The target is a polymerase nucleotidyl transferase domain-containing protein from Acidobacteriota.

Target sequence: MQDFILAKRAEIADLCRKHHVRRLSIFGSAVRGDFDPATSDIDLLVEFSPQQVSGYSKNFWALEDSIVRLFGRKVDLIAEGSIKNPYILRRIQEQRQQLYAA

Starting nanobody, numbered sequentially along the chain: DVQLVESGGGLVQPGGSLRLSCAASGRIFNPKSMGWFRQAPGKEREFVVAIEGDEIIYDAVSLEGRFTISRDNAKNTVYLQINSLRPEDTAVYYCASLTYEYTDYYGLLRLRTYWGQGTLVTVSS

This is the structural model for those sequences.
């Protein structure tokens, strides 16, 4: 996992609590070691608490914006359970690292 | 790729009204929600209102009486009717969509945010 992400773990935890996140994981180039500081996005996998029914998109955007501001770069936020292809899901599960769990 | 294009901004007097439009263009568009943000000079961008399914969600109750979101699904367009405009409503208004997107590879379904370029609303003081 990239050091600039680890340095922000406390801030990430605060954002996750604020936005009712059950789990947040990182995957993609930031985990594999082929991360390009000039061009790479941060790929995140989020699972929200089951109580988060109303205002889903407002909460999703607020979290995404906060993480973008925290890291100063584009974030690709993916909701857990939105991945239907078992081969892609397996690849993500093999390379993912947990940033936060409630 | 989806493009969101806002229109309808302009200069208005206090107490006036504007209707903003946001049209999605490009390939197939499958939104979970569409909505509006605004960014006043020197401030961070803030959420205003969104429509998600049949639900309308405002940032604050005080906006519910002045801001009305509606949509035309046949045109992939949402509208923001702004009434009783105040100088503090002066901002660039951005359309946003949280959109289901399939990747080119193996059917990954994800939610991704698309942003418009913004349309300026100026309320004279």
């Amino acid at each position: 996992m990239q050091d600039f992400i680890l340095a922000k773990r406390a801030e990430i935890a605060d954002l996750c609590r604020k936005h009712h996140v059950r789990r947040l994981s990182i995957f993609g180039s930031a985990v594999r070691g082929d991360f390009d500081p000039a061009t790479s996005d941060i790929d995140l996998l989020v699972e929200f608490s089951p109580q988060q029914v109303s205002g889903y998109s407002k909460n999703f955007w607020a979290l995404e914006d906060s993480i973008v501001r925290l890291f100063g770069r584009k974030v690709d936020l993916i909701a857990e359970g939105s991945i239907k292809n078992p081969y892609i899901l397996r690849r993500i599960q093999e390379q993912r690292q947990q940033l936060y769990a409630a | 790729d989806v493009q969101l294009v806002e229109s309808g901004g302009g200069l208005v007097q206090p107490g006036g009204s504007l209707r903003l439009s946001c049209a999605a263009s490009g390939r197939i568009f499958n939104p979970k929600s569409m909505g509006w943000f605004r960014q006043a000079p020197g401030k961070e961008r803030e959420f205003v209102v969104a429509i998600e399914g049949d639900e309308i969600i405002y940032d604050a109750v005080s906006l519910e009486g002045r801001f009305t979101i509606s949509r035309d699904n046949a045109k992939n367009t949402v509208y923001l009717q702004i009434n009783s405009l105040r100088p503090e409503d002066t901002a660039v208004y951005y359309c946003a969509s949280l959109t289901y997107e399939y990747t080119d590879y193996y059917g990954l379904l994800r939610l991704r945010t698309y942003w418009g370029q913004g349309t300026l609303v100026t309320v004279s003081s």

All structures and binding outcomes here are computed predictions, with no affinity measurements behind them.

What does S33E+Y106W do, when the binder's S33 in CDR1 hydrogen-bonds to target S57 and its Y106 in CDR3 rests on target N85 and I88? The pair is predicted to be harmful and is dropped. E33 lies against S57 and W61 without the hydrogen bond, and W106 finds no lasting contact. Either loss could be responsible.

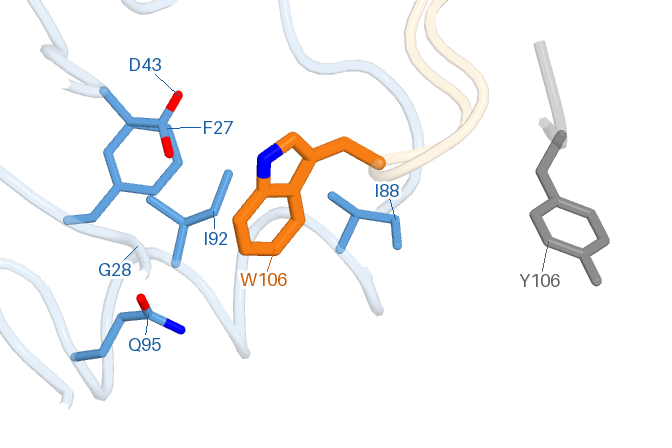
Y106W near target I88, I92 and Q95, with the old side chain gray, the new one orange and target residues blue. The close-ups each come from a single predicted structure, whose polar contacts are dashed; the text goes by what most predictions agree on, which may be fewer bonds.

In CDR3, L108 touches target I83 and I88, while the backbone of L109 hydrogen-bonds to target S82. How does L108Y+L109D fare? It is predicted to bind better and becomes the best design so far. The contacts do not explain why: Y108 has no stable partner, and D109 only grazes S82 and I83.

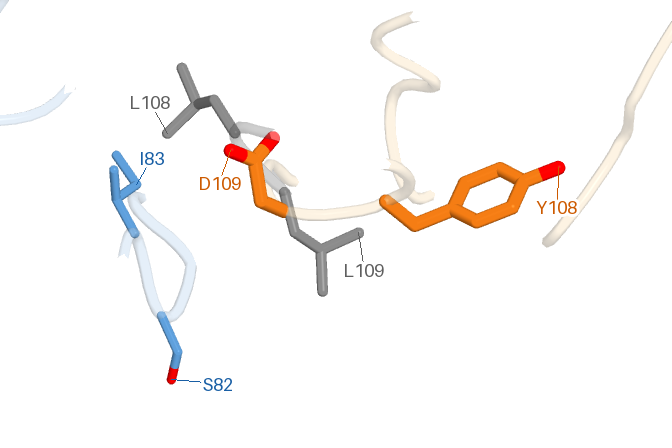
L108Y+L109D beside target S82 and I83.

What about L98F+Y106L, both in CDR3? L98 nestles among target Y56, S57, F60 and W61, and Y106 meets target N85 and I88. Predicted binding is worse, so neither swap stays. F98 keeps the same neighbors, L106 retains only I88, and binder L111 loses target Y56. The larger ring may crowd this aromatic patch, though its effect is not isolated.

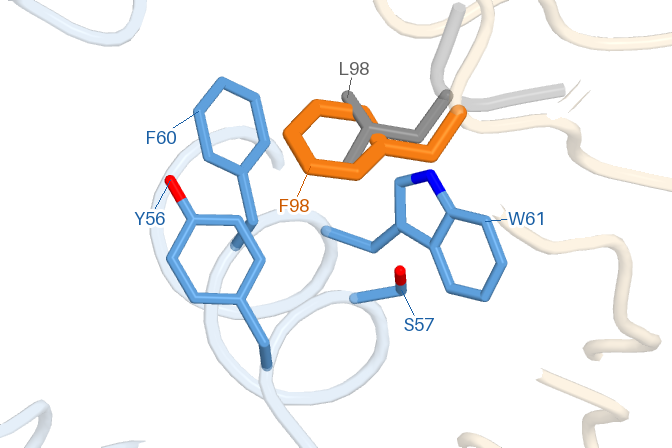
L98F among target Y56, S57, F60 and W61.

How does Y106E alone compare, putting an acid where the ring meets target N85 and I88? It is predicted to be harmless but no help, and Y106 stays. E106 merely brushes N85, so the ring's packing seems dispensable. That casts some suspicion on the other swaps made alongside Y106W and Y106L.

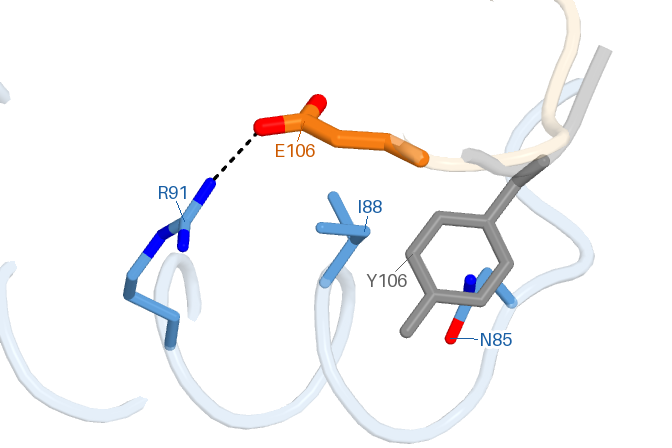
Y106E near target N85, I88 and R91.

K32 in CDR1 leans on target Y56, and D109 skims target S82 and I83. What follows from K32L+D109E? The design is predicted to bind worse and is set aside. L32 still meets Y56, and E109 stays loosely placed by S82, I83 and K84. Binder L111 again loses Y56, which may matter, but neither swap can be singled out.

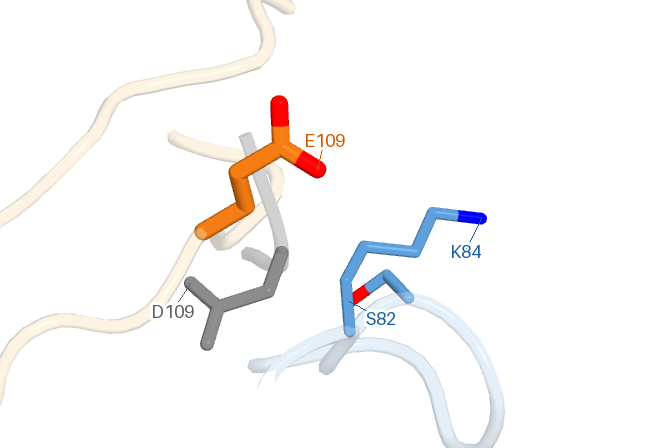
D109E beside target S82 and K84.

T113 in CDR3 hydrogen-bonds to target W61 and E64 and presses against the W61 ring. What is the effect of removing a methyl group with T113S? The swap is predicted to be helpful and is kept. S113 holds on to E64, while W61 gains a hydrogen bond from the binder's S97 backbone and packing from its W115. The smaller side chain probably lets these neighbors settle around the tryptophan.

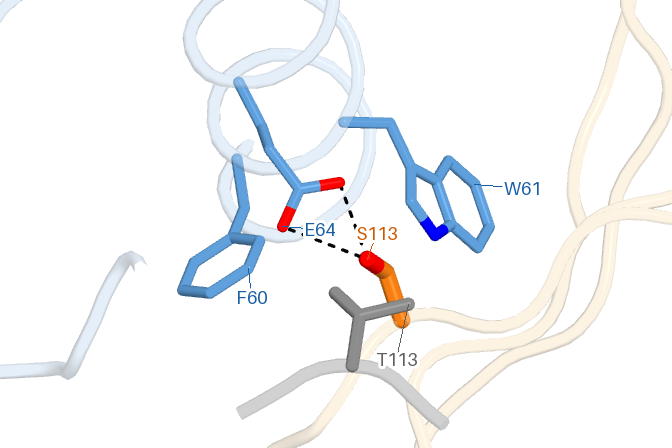
T113S beside target F60, W61 and E64.

How does K32Y do, offering a ring where the lysine lies against target Y56? Predicted binding is about the same, and K32 remains. Y32 makes only glancing contact with Y56 and S57. Hydrogen bonds appear elsewhere, including from binder D109 and L111 to target K84 and S82, without a net benefit.

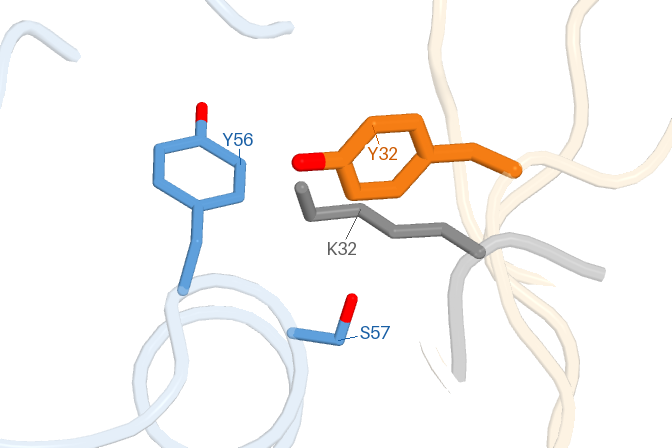
K32Y next to target Y56 and S57.

R110 in CDR3 forms a salt bridge with target D76 and lies on target I78. What happens with R110G? The design is predicted to bind better and takes over as the best design so far. The pose shifts, leaving G110 in faint contact with I78, S82 and I83, while binder D109 now packs against I83 and hydrogen-bonds to the target's K84 backbone. Glycine's small size and flexibility may allow a fit worth more than the lost salt bridge.

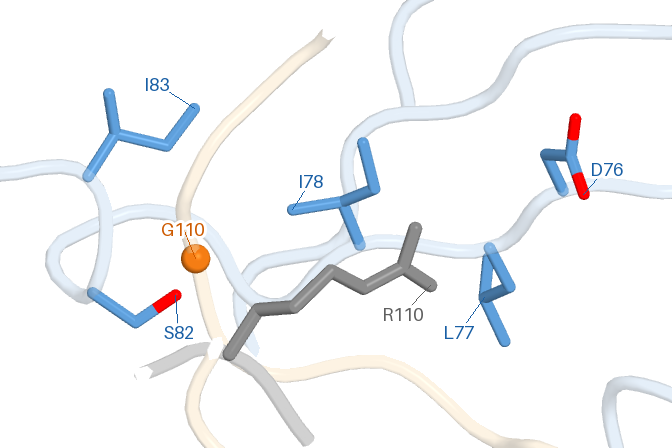
R110G near target D76, I78, S82 and I83.

In this pose, binder Y108 sits among target F27, I78, I88 and I92. What does going back with Y108L do? The prediction is essentially unchanged, so Y108 stays. L108 makes no sustained contact, while binder R112 pairs with target D76. Either this hydrophobic packing adds little or the salt bridge offsets its loss.

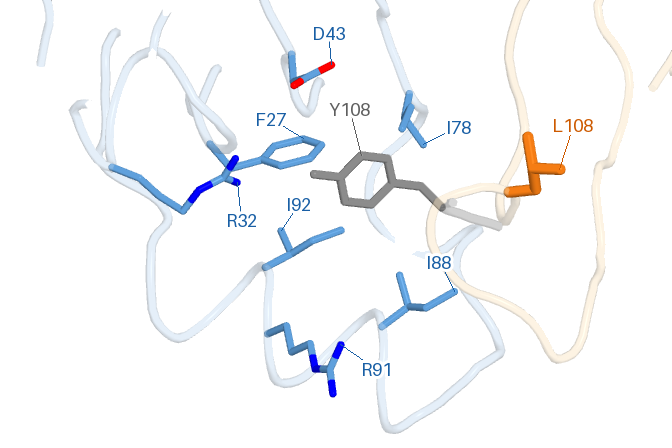
Y108L near target F27, I78, I88 and I92.

The binder's G35 in CDR1 lies just within reach of target W61, and its Y58 in CDR2 grazes target K58. How does G35Y+Y58G turn out? It is predicted to be very harmful and is discarded. No reliable pose emerges, so any explanation is tentative. A tyrosine at 35 could take up the room W61 needs, or losing Y58 could destabilize the binder's strand.

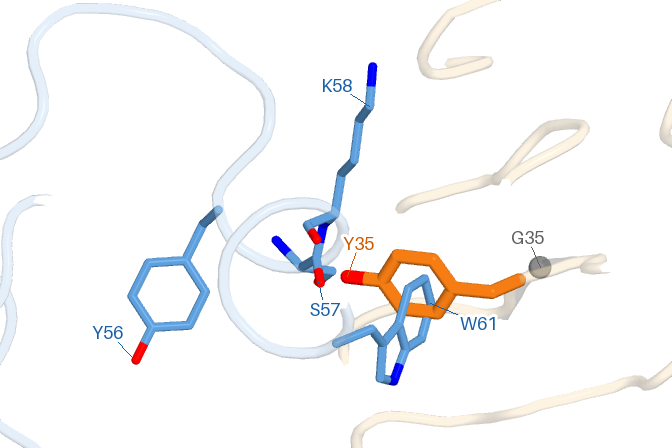
G35Y near target Y56, S57, K58 and W61, laid onto the earlier design's pose.

L111 in CDR3 packs against target A79, and its backbone hydrogen-bonds to A79 and target S82. What comes of L111V? Predicted binding is far worse, and the leucine is retained. V111 is only loosely in touch with F60, L77, I78 and A79, those hydrogen bonds vanish, and binder D109 loses contacts with target I83 and N85. A shorter side chain that branches next to the backbone probably cannot seat the loop against the target's strand.

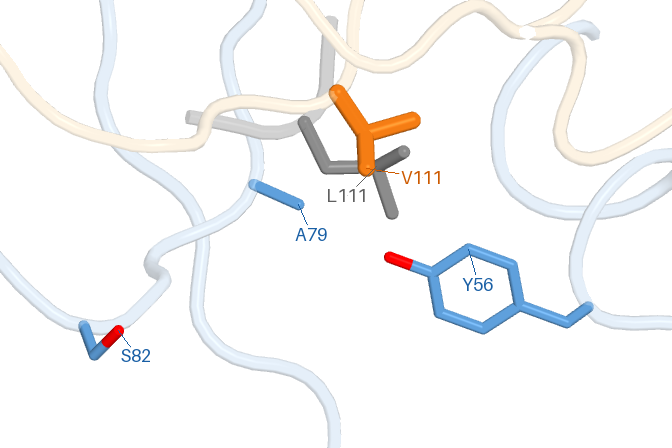
L111V near target Y56, A79 and S82.

Y105 in CDR3 has no regular contact with the target. Does Y105S matter? It is predicted to be harmless, with no gain, and is not adopted. S105 also stays clear of the target, which likely explains the tolerance.

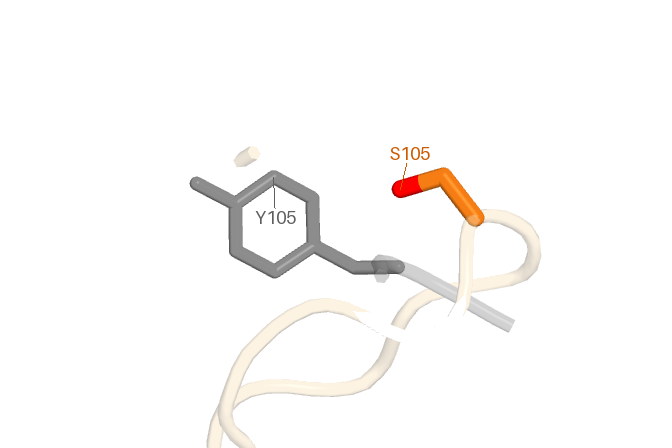
Y105S, with no target residue close enough to draw.

What about P31I+Y100F, in CDR1 and CDR3, where neither old residue holds on to the target? The pair makes no real difference to predicted binding and is left out. I31 remains unengaged and F100 reaches target S82, while binder D109 loses target I83 and K84. The gains and losses may cancel.

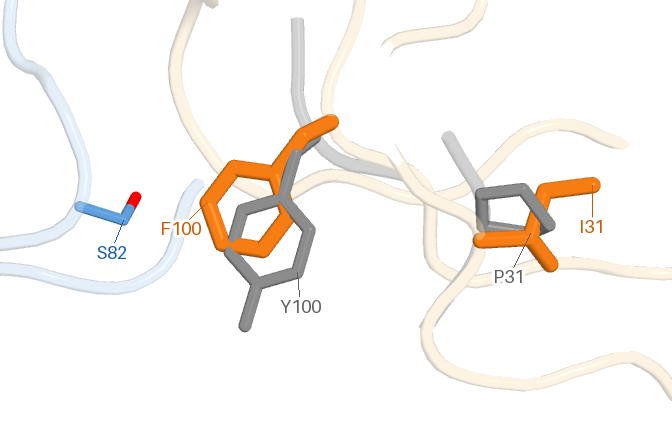
P31I+Y100F, shown with target S82.

F29 in CDR1 also lacks a steady partner on the target. What does adding a hydroxyl with F29Y change? The swap is predicted to be neutral, and F29 stays. Y29 is just as unengaged, so this position appears to lie outside the interface.

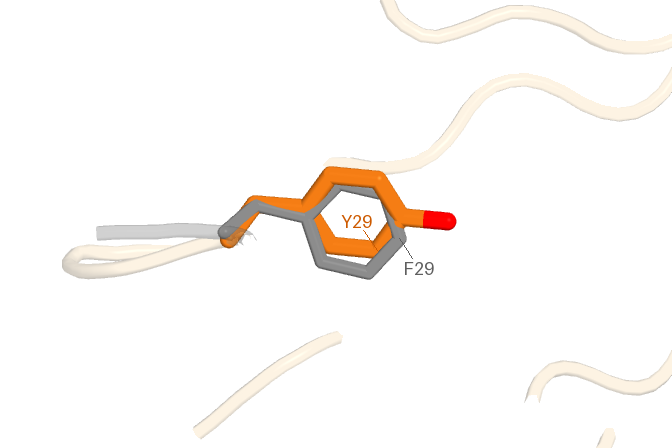
F29Y, with no target residue near enough to show.

Binder S113 hydrogen-bonds to target E64. How does S113L compare? It is predicted to bind worse, so the serine is kept. L113 touches F60, W61 and E64, but its side chain cannot form the hydrogen bond, and binder A96 and L98 lose their contact with W61. As with threonine, extra bulk here seems to interfere with neighbors gathering around the tryptophan.

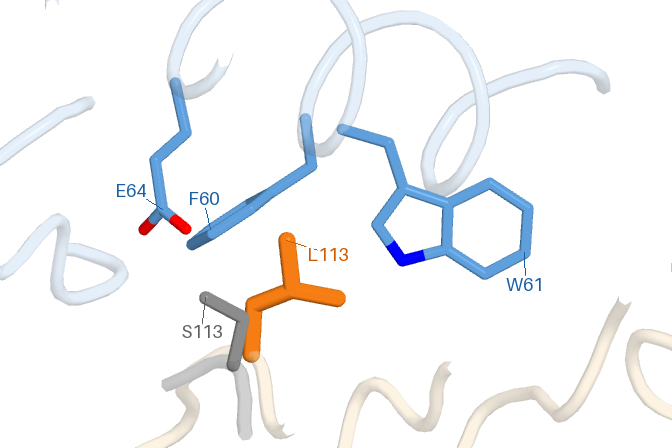
S113L against target F60, W61 and E64.

What does K32Y+Y108R do, with binder K32 on target Y56 and binder Y108 among target F27, I78, I88 and I92? The combination is predicted to be helpful, and both swaps are carried forward. Y32 rests on Y56, R108 forms a salt bridge with target D76, and binder Y100 and Y102 reach target K84 and N85. The new charge pair is a plausible cause, since K32Y alone was neutral, but that was before the pose shifted and Y108R is not tested alone.

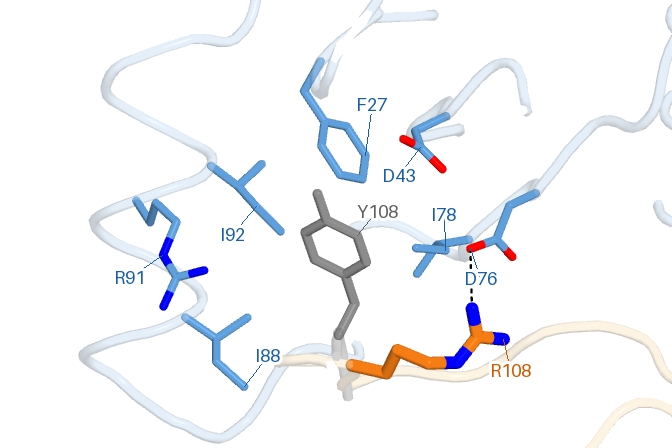
Y108R near target F27, D43, D76, I78 and I88.

In CDR3, A96 touches target W61, and G110 skims target I78, S82 and I83. What is the result of A96L+G110D? The design is predicted to bind much worse and is rejected. L96 still meets W61 and D110 lies on I78, but the binder's S97 backbone loses its hydrogen bond to W61. Leucine may crowd the tryptophan, while aspartate brings bulk and charge to a hydrophobic spot near acidic D76. Either could do the damage.

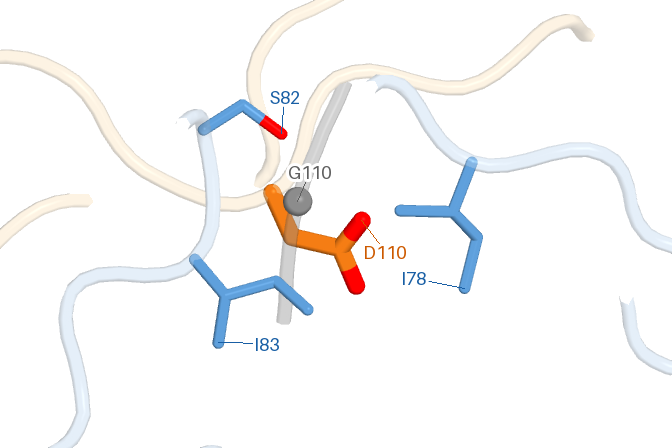
G110D near target I78, S82 and I83.

R112 in CDR3 pairs with target D76 and lies along target I78. What does reversing its charge with R112D do? The swap is predicted to be severely harmful, and R112 stays. No dependable pose is found, so there are no new contacts to read. Most likely an attraction to D76 becomes a repulsion, and the packing on I78 is lost too.

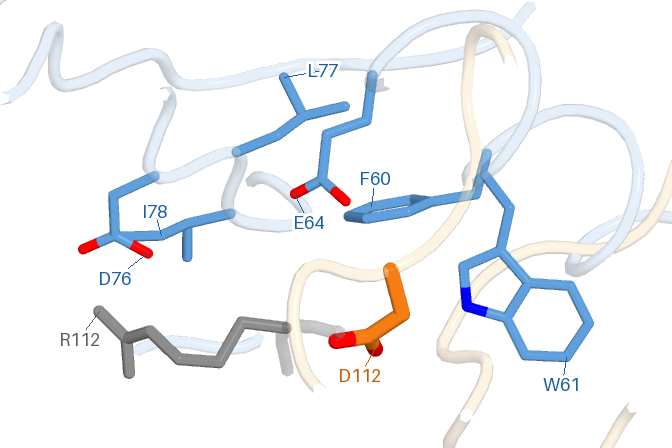
R112D near target D76, L77 and I78, laid onto the earlier design's pose.

The best design overall differs from the start by K32Y+L108R+L109D+R110G+T113S. It is predicted to bind far better than the starting nanobody, and its modelled interface is a confident one.

Its sequence is: DVQLVESGGGLVQPGGSLRLSCAASGRIFNPYSMGWFRQAPGKEREFVVAIEGDEIIYDAVSLEGRFTISRDNAKNTVYLQINSLRPEDTAVYYCASLTYEYTDYYGRDGLRSYWGQGTLVTVSS

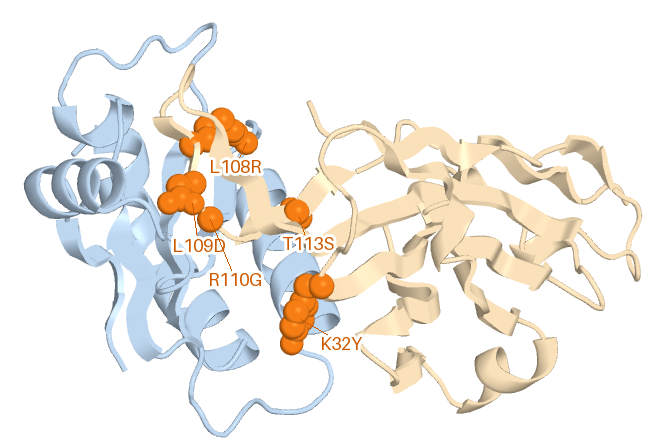
The whole final complex, with the target pale blue, the binder pale orange and the changed side chains as orange spheres.

The predictions favor a binder that encloses target W61 without crowding it. Binder F37, F47, A50, A96, L98 and W115 supply the hydrophobic lining, and a small polar serine at 113 bonds to target E64. Around this core, binder Y32 covers target Y56, and binder S33 and E52 hydrogen-bond to target S57. Binder E44, R45 and D59 complement the charges of target R69, D65 and K58, although these pairs are never tested directly.

Along the target's strand and loop from D76 to N85, the predictions favor leucine at binder position 111, glycine at 110, an aspartate at 109 that bonds to the target backbone, and positive charge facing D76, from R112 and probably R108. Positions 29, 105 and 106 tolerate the single swaps tried. The clearest things to avoid are an acid at 112, valine at 111 and bulk at 113. Larger residues at 35, 96 and 98 are also suspect, though each is tried only alongside another swap.